# Interface mutations in a nanobody designed against a LigA subunit domain protein

The starting design is a 121-residue nanobody (VHH) directed at an extradiol ring-cleavage dioxygenase LigAB LigA subunit domain-containing protein from a Hyphomicrobiales bacterium. All structures and binding effects described here are computed, and none is measured.

Target sequence, possibly a single domain: MSAYQINKLCHRVYHDIPFREAVKADPANAVKDWPLTDEQRKALLEGDVKRLYEWGTHPFLLAHFTRWGLFGLTPALYAERIKDAKDPVV

Starting binder sequence: EVQLVESGGGLVQAGGSLRLSCAASGRNFTIIYAGWFRQAPGKERTFVARIYGGSDNTYYADSVKGRFTISRDNAKNTVYLQMNSLKPEDTAIYYCAALVKLSDGFLFAYWGQGTQVTVSS

Backbone model:
Amino acid sequence: MSAYQINKLCHRVYHDIPFREAVKADPANAVKDWPLTDEQRKALLEGDVKRLYEWGTHPFLLAHFTRWGLFGLTPALYAERIKDAKDPVV
Amino acid sequence: EVQLVESGGGLVQAGGSLRLSCAASGRNFTIIYAGWFRQAPGKERTFVARIYGGSDNTYYADSVKGRFTISRDNAKNTVYLQMNSLKPEDTAIYYCAALVKLSDGFLFAYWGQGTQVTVSS
Repeated sequence: MSAYQINKLCHRVYHDIPFREAVKADPANAVKDWPLTDEQRKALLEGDVKRLYEWGTHPFLLAHFTRWGLFGLTPALYAERIKDAKDPVV
Repeated sequence: EVQLVESGGGLVQAGGSLRLSCAASGRNFTIIYAGWFRQAPGKERTFVARIYGGSDNTYYADSVKGRFTISRDNAKNTVYLQMNSLKPEDTAIYYCAALVKLSDGFLFAYWGQGTQVTVSS
């Protein structure tokens, strides 16, 4: 279940303004109780979009991270980190 | 181990300024992000400001925008909060917090002990 909970979290960020604000302010605390593996939580908190994408996080949802500056991402950092990412196995 | 130590709190008149410092000490760590929270008497701890260690990505609570500025000095592992135009409503214990990456790659959150800021009218 590599990306299911990450995609659910991203979807909540898109629709739930109070949750999005919590992620902007203190992302570690905001995501601590989500049913993520330690590896998934670390990847989110470090803004490791390459790993998130390769696990199957939808690109539309990942793009919103740069829109709101979540997990330390900017458009330039996103582009740099995603450039060598491999498409996830369907 | 990482320790965070706040300083710079005190008593100040409304309209005054204070600069808080948060010094991080330890071996072989990297700050992912750090910030300030505050707790007024009888209230829950609330967010004030946050800055990332690897960029100038900052974020402020609406109540402090334009009055407070968060900054960092990575050479000193220190985060600052410049507080201008202080109001009695800013009276609180101010806590520094940071998410750090340790030498083994583990991420861990650390908190300081707090510094009191009192703004008299």

Numbering is sequential along each chain, without an antibody numbering scheme. Binder Y33, F37, F47, R50 and Y59 sit against the target stretch from E21 to A28, which is helical apart from a loop position at D26. Binder L99, K101 and L107, in CDR3, face the target helix bearing K42, L45 and E46, while binder Y52 rests on the target loop at F71 and G72. Each candidate is made from the best design so far and compared with it. All mutations are in the binder.

## 1. Y33I and Y59I

Y33, in CDR1, packs on target D26 and P27 and hydrogen-bonds to D26 and the A28 backbone. Y59, in CDR2, hydrogen-bonds to target E21 and lies against K24 and A25.

Predicted binding after Y33I and Y59I is much weaker, and no reliable pose emerges. Isoleucine has neither a ring nor a hydroxyl, so either mutation could be responsible.

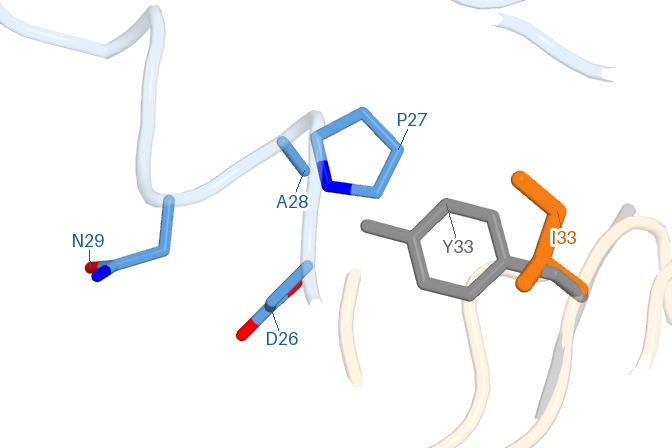
Y33I, overlaid on the earlier pose near target D26, P27, A28 and N29, with the old side chain gray, the new one orange and target residues blue. In every panel, a dashed line is a polar contact in that particular model; a bond that most other predictions lack is treated as absent in the text.

## 2. Y33R and R50S

Y33 again gives up its place on target D26, P27 and A28, now together with CDR2 residue R50, which hydrogen-bonds to the target K24 backbone.

The predicted effect is to reduce binding sharply, leaving the placement uncertain. Arginine might in principle pair with D26, but it is a flexible substitute for a flat ring, and serine is probably too short to reach K24.

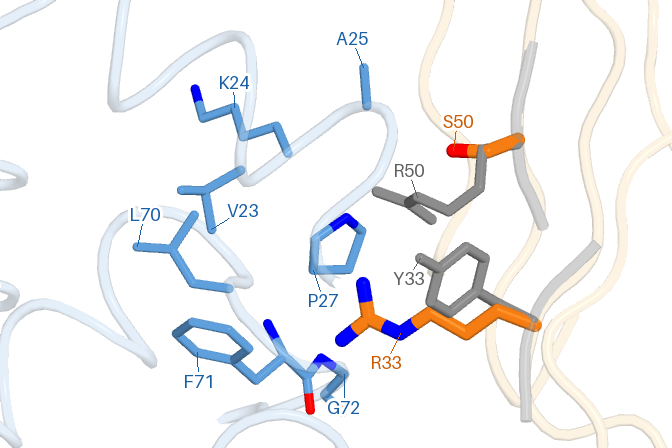
Y33R and R50S, overlaid on the earlier pose near target K24, A25, P27 and F71.

## 3. L107D

L107, in CDR3, packs against target K42 and L45.

Computed affinity following L107D turns out far lower, with no dependable binding mode. Although K42 is positively charged, the leucine probably uses its hydrocarbon stem. Aspartate would put a charge against hydrophobic L45 and near acidic E46.

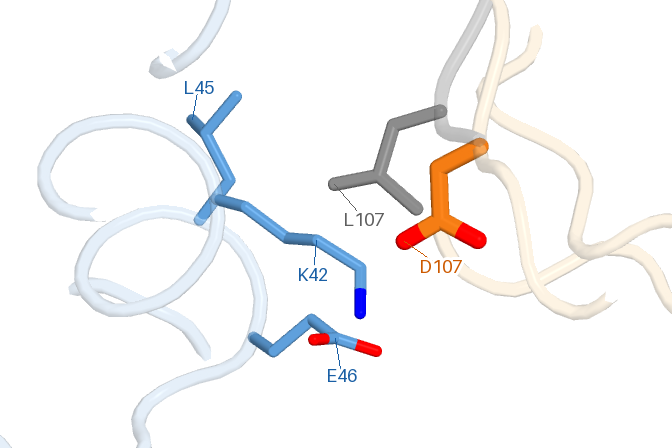
L107D, overlaid on the earlier pose near target K42, L45 and E46.

## 4. Y59W and L99F

Y59 bonds to target E21 and covers K24 and A25, while L99, in CDR3, contacts target A28 and L45.

With both mutations, the binder is expected to bind much less strongly and cannot be placed with confidence. The larger side chains may crowd the interface, and tryptophan also lacks the hydroxyl suited to E21.

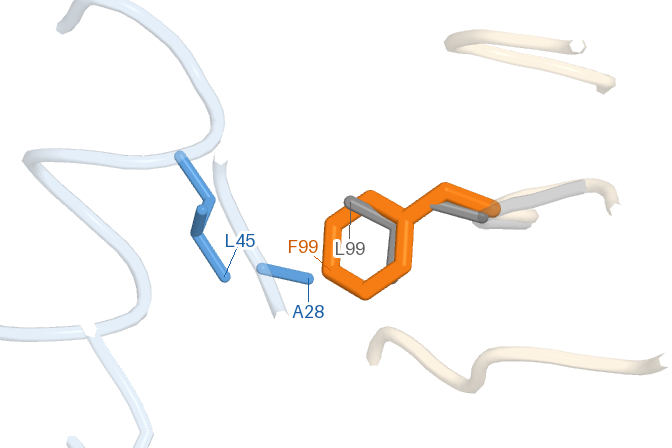
L99F, overlaid on the earlier pose near target A28 and L45.

## 5. Y33F and Y52W

Y33 packs and hydrogen-bonds along target D26 to A28. Y52, in CDR2, packs on target F71 and G72 and hydrogen-bonds to the G72 backbone.

This mutant is predicted to bind far less avidly than the best design so far, and its pose is unresolved. Both positions stay aromatic but lose their hydroxyls, which suggests that rings alone are insufficient here, although the bulk of tryptophan may also matter.

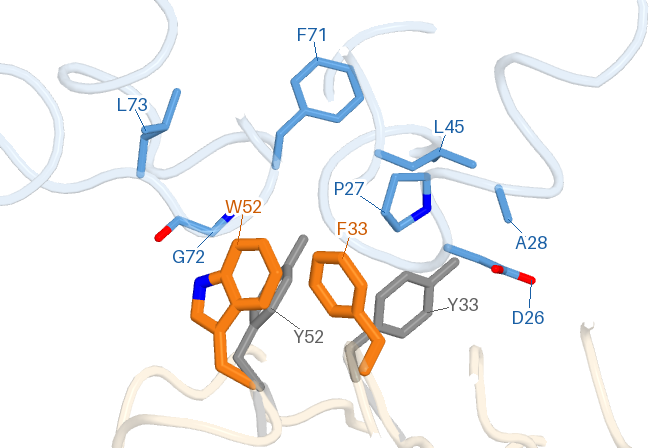
Y33F and Y52W, overlaid on the earlier pose near target D26, P27, F71 and G72.

## 6. Y33R and G105R

The replacement of Y33, which rests on target D26 and P27, is paired with a mutation at G105, a CDR3 residue that only grazes target K42.

Modelled binding after these mutations is much weaker, without a credible pose. Loss of the tyrosine may be enough, but arginine at 105 could also repel K42 or restrict the loop.

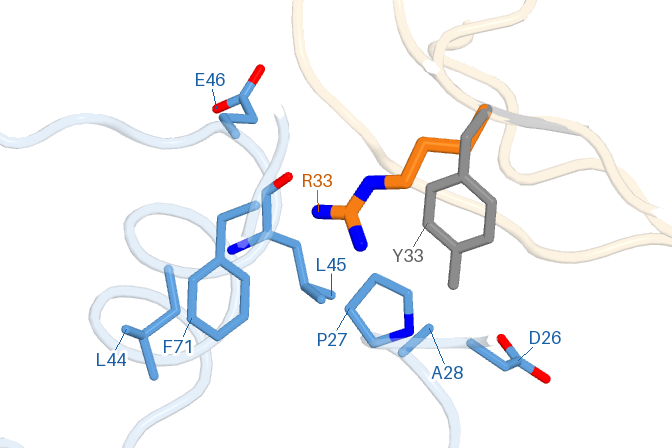
Y33R, overlaid on the earlier pose near target D26, P27, A28 and E46.

## 7. Y33L and L99V

Y33 and L99 both meet target A28, with the tyrosine also contacting D26 and P27 and the leucine L45.

Together the mutations are predicted to cut binding heavily, and no clear placement is found. Leucine cannot make the tyrosine's side-chain hydrogen bonds, and valine has less reach than the leucine it replaces. Their separate costs are unknown.

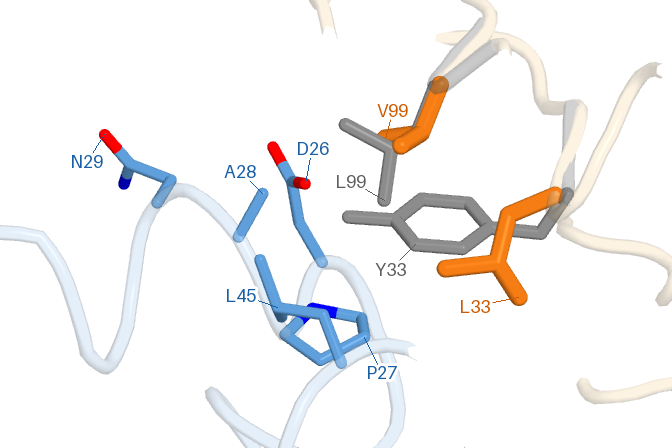
Y33L and L99V, overlaid on the earlier pose near target D26, P27, A28 and L45.

## 8. G53A and K101R

G53, in CDR2, makes no consistent target contact. K101, in CDR3, forms a salt bridge with target E46 and lies near the like charge of target K42.

Predicted affinity following G53A and K101R is higher, and this candidate becomes the best design so far. R101 keeps the salt bridge and also packs on E46, though it remains near K42. Its broad guanidinium group may fit the glutamate better. A53 stays off the target but could stiffen CDR2, so neither mutation can take sole credit.

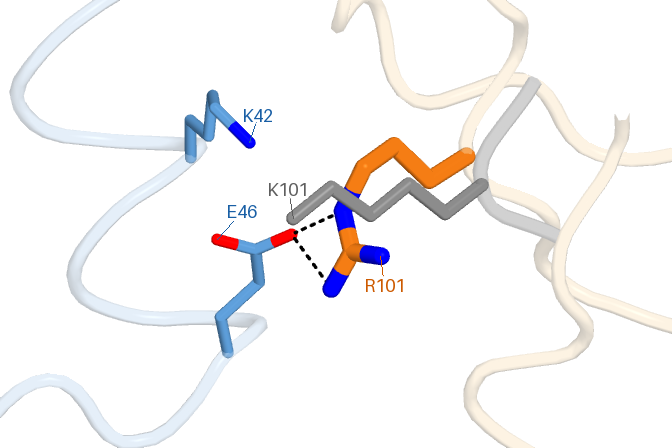
K101R with target K42 and E46.

## 9. Y59A and R101Y

Y59 contacts target E21, K24 and A25, and the newly installed R101 pairs with target E46.

So mutated, the binder is expected to bind much less strongly, with no trustworthy pose. Removing a ring, its hydroxyl and a salt bridge plausibly loosens separate parts of the interface at once.

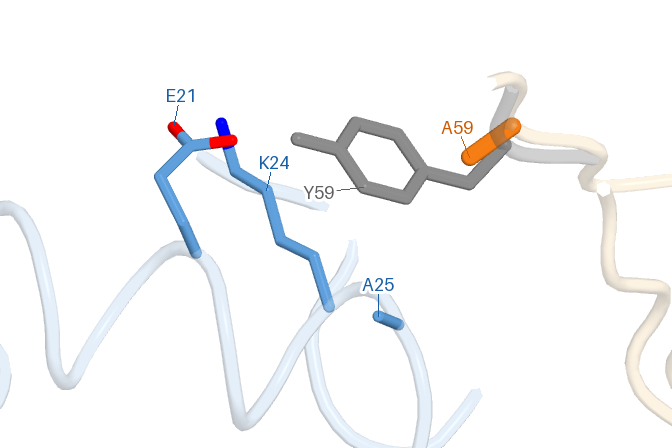
Y59A, overlaid on the earlier pose near target E21, K24 and A25.

## 10. Y52W

Y52, which lies on target F71 and G72 and bonds to the G72 backbone, is now mutated alone.

The Y52W mutant is predicted to bind far less avidly than the best design so far. W52 packs on target P27 as well as F71 and G72, but the hydrogen bond disappears and the pose shifts. In this background, the extra surface apparently does not make up for that bond and the displacement.

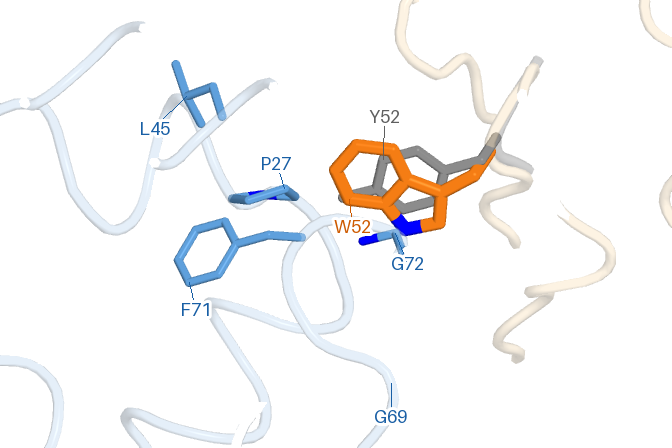
Y52W with target P27, F71 and G72.

## 11. Y52H

The same tyrosine on target F71 and G72 is exchanged for a smaller, more polar ring.

Computed binding after Y52H is much weaker, and the binder has no well-defined position. Histidine can form hydrogen bonds, but it may be too short to reach the G72 backbone and offers F71 less hydrophobic surface.

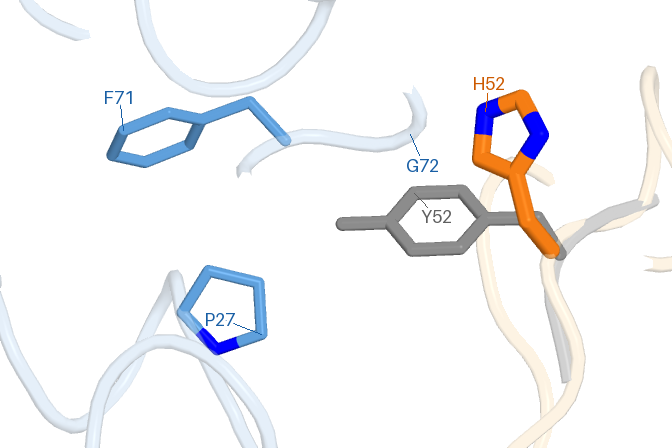
Y52H, overlaid on the earlier pose near target P27, F71 and G72.

## 12. A109Y

A109, in CDR3, has no persistent contact with the target.

The predicted effect of A109Y is to boost binding, making this the best design so far, with G53A and K101R retained. Y109 hydrogen-bonds to target D26 and N29 and packs on D26 and A28, while binder R50 gains packing on target A25. Tyrosine likely bridges a gap that alanine cannot, bringing both a ring and a polar tip to the patch that binder Y33 already holds.

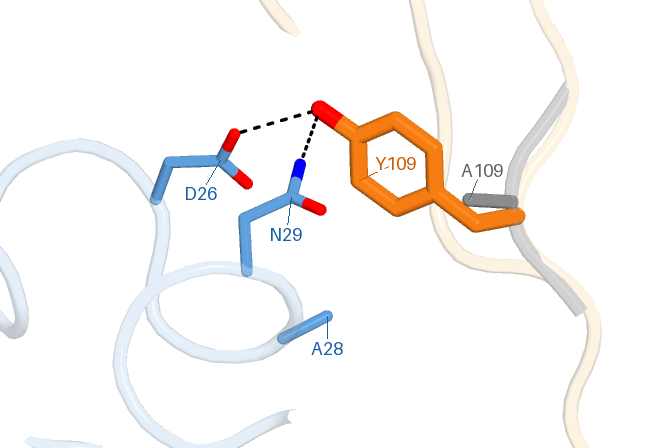
A109Y with target D26, A28 and N29.

## 13. Y52W and S55T

With Y109 in place, Y52 on the target F71–G72 loop is mutated along with CDR2 residue S55, which brushes target G72.

Predicted affinity following this pair is about unchanged, and the candidate is not kept. W52 packs on target P27, F71 and G72, and T55 lightly touches G72, T74 and L77. The hydrogen bond to G72 is lost, as is one from binder N57 to the target G69 backbone. Either Y109 or T55 might account for the contrast with candidate 10.

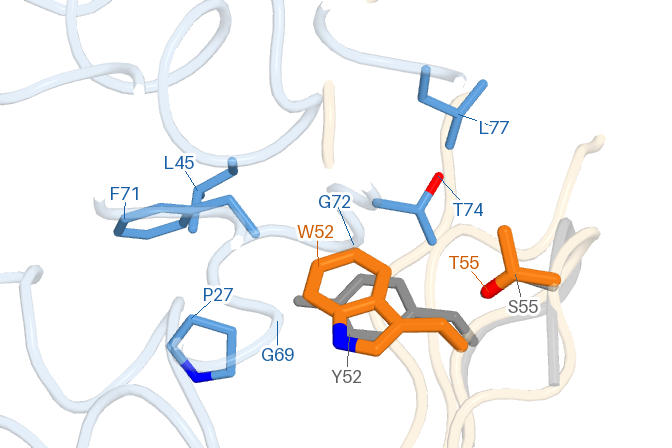
Y52W and S55T with target P27, F71, G72, T74 and L77.

## 14. Y52F and L99A

Y52 packs on the target F71–G72 loop and bonds to its backbone, and L99 contacts target A28 and L45.

With these mutations, the binder is expected to bind less strongly. F52 keeps the packing without the hydrogen bond, and A99 hardly reaches A28 and leaves L45. Binder R50 and L107 lose packing on target A25 and E46, respectively. New packing by binder I32, Y33 and N57 apparently fails to compensate. A cavity at position 99 is a plausible cause, but the missing hydroxyl may contribute.

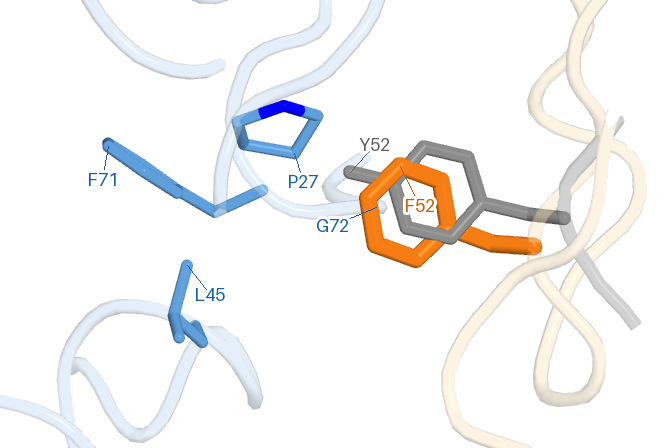
Y52F with target P27, L45, F71 and G72.

## 15. N28T and Y52W

Binder N28, in CDR1, has no stable target contact, whereas Y52 engages target F71 and G72.

This mutant is predicted to bind about as avidly as the best design so far, which stays in place. T28 remains away from the target. W52 again trades the hydrogen bond for packing on target P27, and binder Y33 adds packing on target A28. Tryptophan therefore does not seem to need T55 to be tolerated.

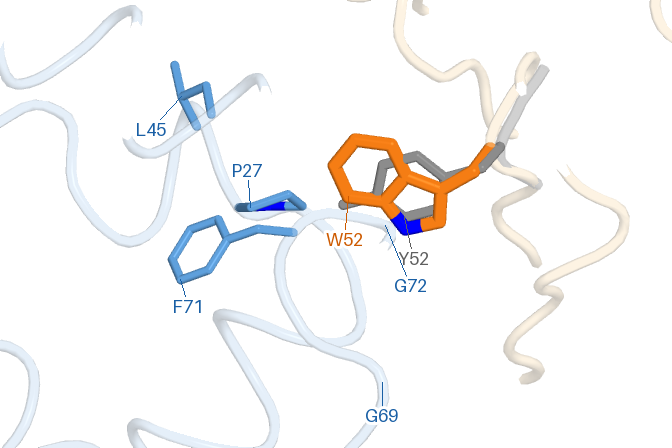
Y52W with target P27, G69, F71 and G72.

## 16. R50L

R50 hydrogen-bonds to the target K24 backbone and now also packs on A25.

Predicted binding after R50L is much weaker, and no convincing pose remains even with Y109 present. Leucine could suit A25, but its side chain cannot donate a hydrogen bond. The same is unlikely to be achieved by the short serine of candidate 2, suggesting that this position needs both reach and a donor.

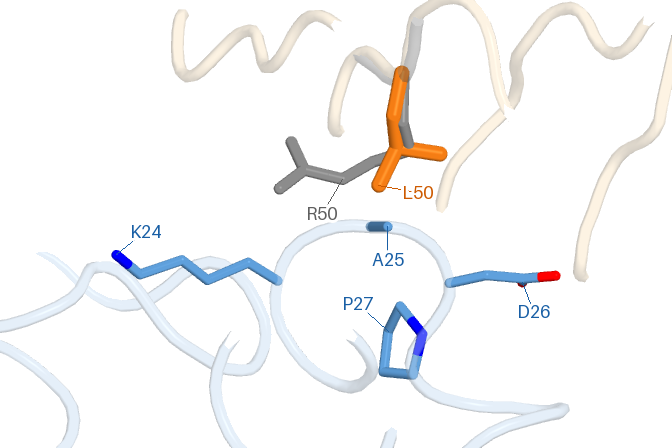
R50L, overlaid on the earlier pose near target K24, A25, D26 and P27.

## 17. Y52W

Y52, on target F71 and G72, is mutated alone in the design carrying Y109.

The predicted effect is to leave binding roughly as it was, so tyrosine is retained. W52 packs on target P27, F71 and G72. Elsewhere, binder Y33 packs on target A28 and the binder G105 backbone hydrogen-bonds to target K42, although binder R101 comes close to that like charge. This candidate differs from candidate 10 only by A109Y, so Y109 probably steadies the pose enough to accommodate tryptophan.

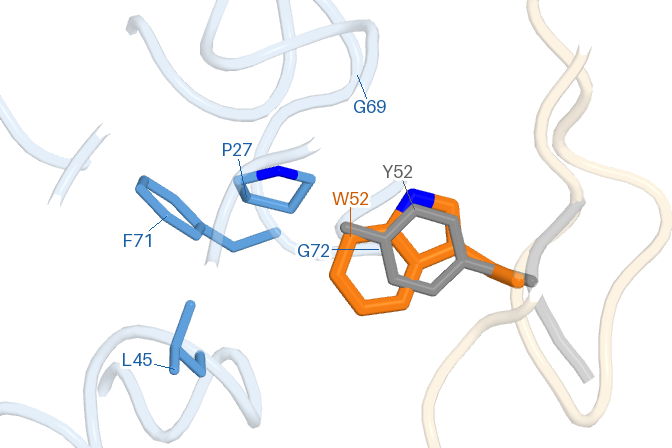
Y52W with target P27, L45, F71 and G72.

## 18. L99T and R101M

L99 contacts target A28 and L45, and R101 forms the salt bridge with target E46.

Computed affinity following L99T and R101M turns out far lower. T99 only skims A28, and M101 packs on E46 without a charge to pair with it. Binder L107 and Y109 also lose packing on target E46 and A28, respectively. The combined losses probably loosen CDR3 as a whole.

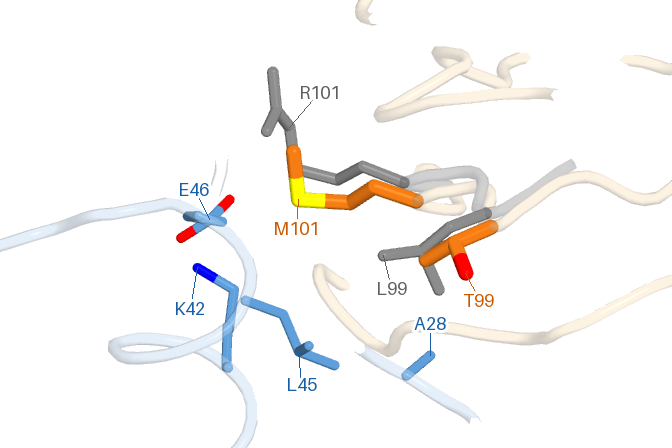
L99T and R101M with target A28, K42, L45 and E46.

## 19. S55T

S55 sits at the interface edge, in slight contact with target G72.

With S55T, the binder is expected to bind about as strongly, and the mutation is not adopted. T55 grazes target T74 and L77 instead, and binder N57 loses its hydrogen bond to the target G69 backbone. These peripheral changes appear to matter little or to cancel.

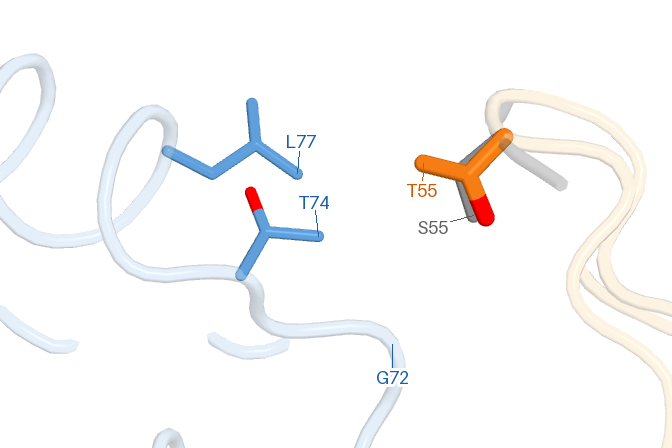
S55T with target G72, T74 and L77.

## The final design and what the target favors

The overall best is candidate 12, carrying G53A, K101R and A109Y. It is predicted to bind far better than the starting design, and its interface is modelled with confidence.

Final binder sequence: EVQLVESGGGLVQAGGSLRLSCAASGRNFTIIYAGWFRQAPGKERTFVARIYAGSDNTYYADSVKGRFTISRDNAKNTVYLQMNSLKPEDTAIYYCAALVRLSDGFLFYYWGQGTQVTVSS

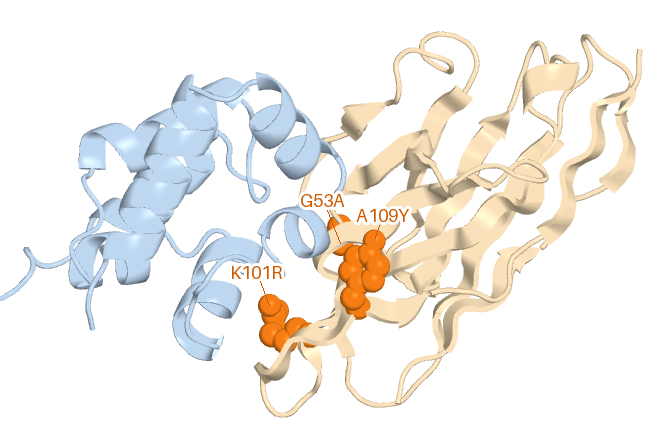
The final complex, with the target pale blue, the binder pale orange and side chains that differ from the start as orange spheres.

The predictions favor side chains that both pack and hydrogen-bond along target E21 to N29. Binder Y33 and Y109 flank target D26 and A28, R50 reaches the K24 backbone, and Y59 reaches E21, supported by framework F37 and F47. Y109 and R50 are each tested by a single mutation, whereas the case for Y33 and Y59 rests on paired mutations.

At the target K42–E46 helix, the predictions favor leucines at binder positions 99 and 107 against L45 and a positive residue at 101 against E46. Arginine is the preferred choice there, with the caveat that it arrives together with A53, and the evidence for L99 likewise comes from pairs. The target F71–G72 loop is best served by tyrosine at binder position 52, with tryptophan comparable only once Y109 is present. Binder positions 28 and 55 tolerate threonine without benefit.

The predictions argue against aspartate at binder position 107, leucine at 50 and histidine at 52. They also disfavor combinations that replace Y33 or Y59, resize L99 or remove the positive charge facing target E46.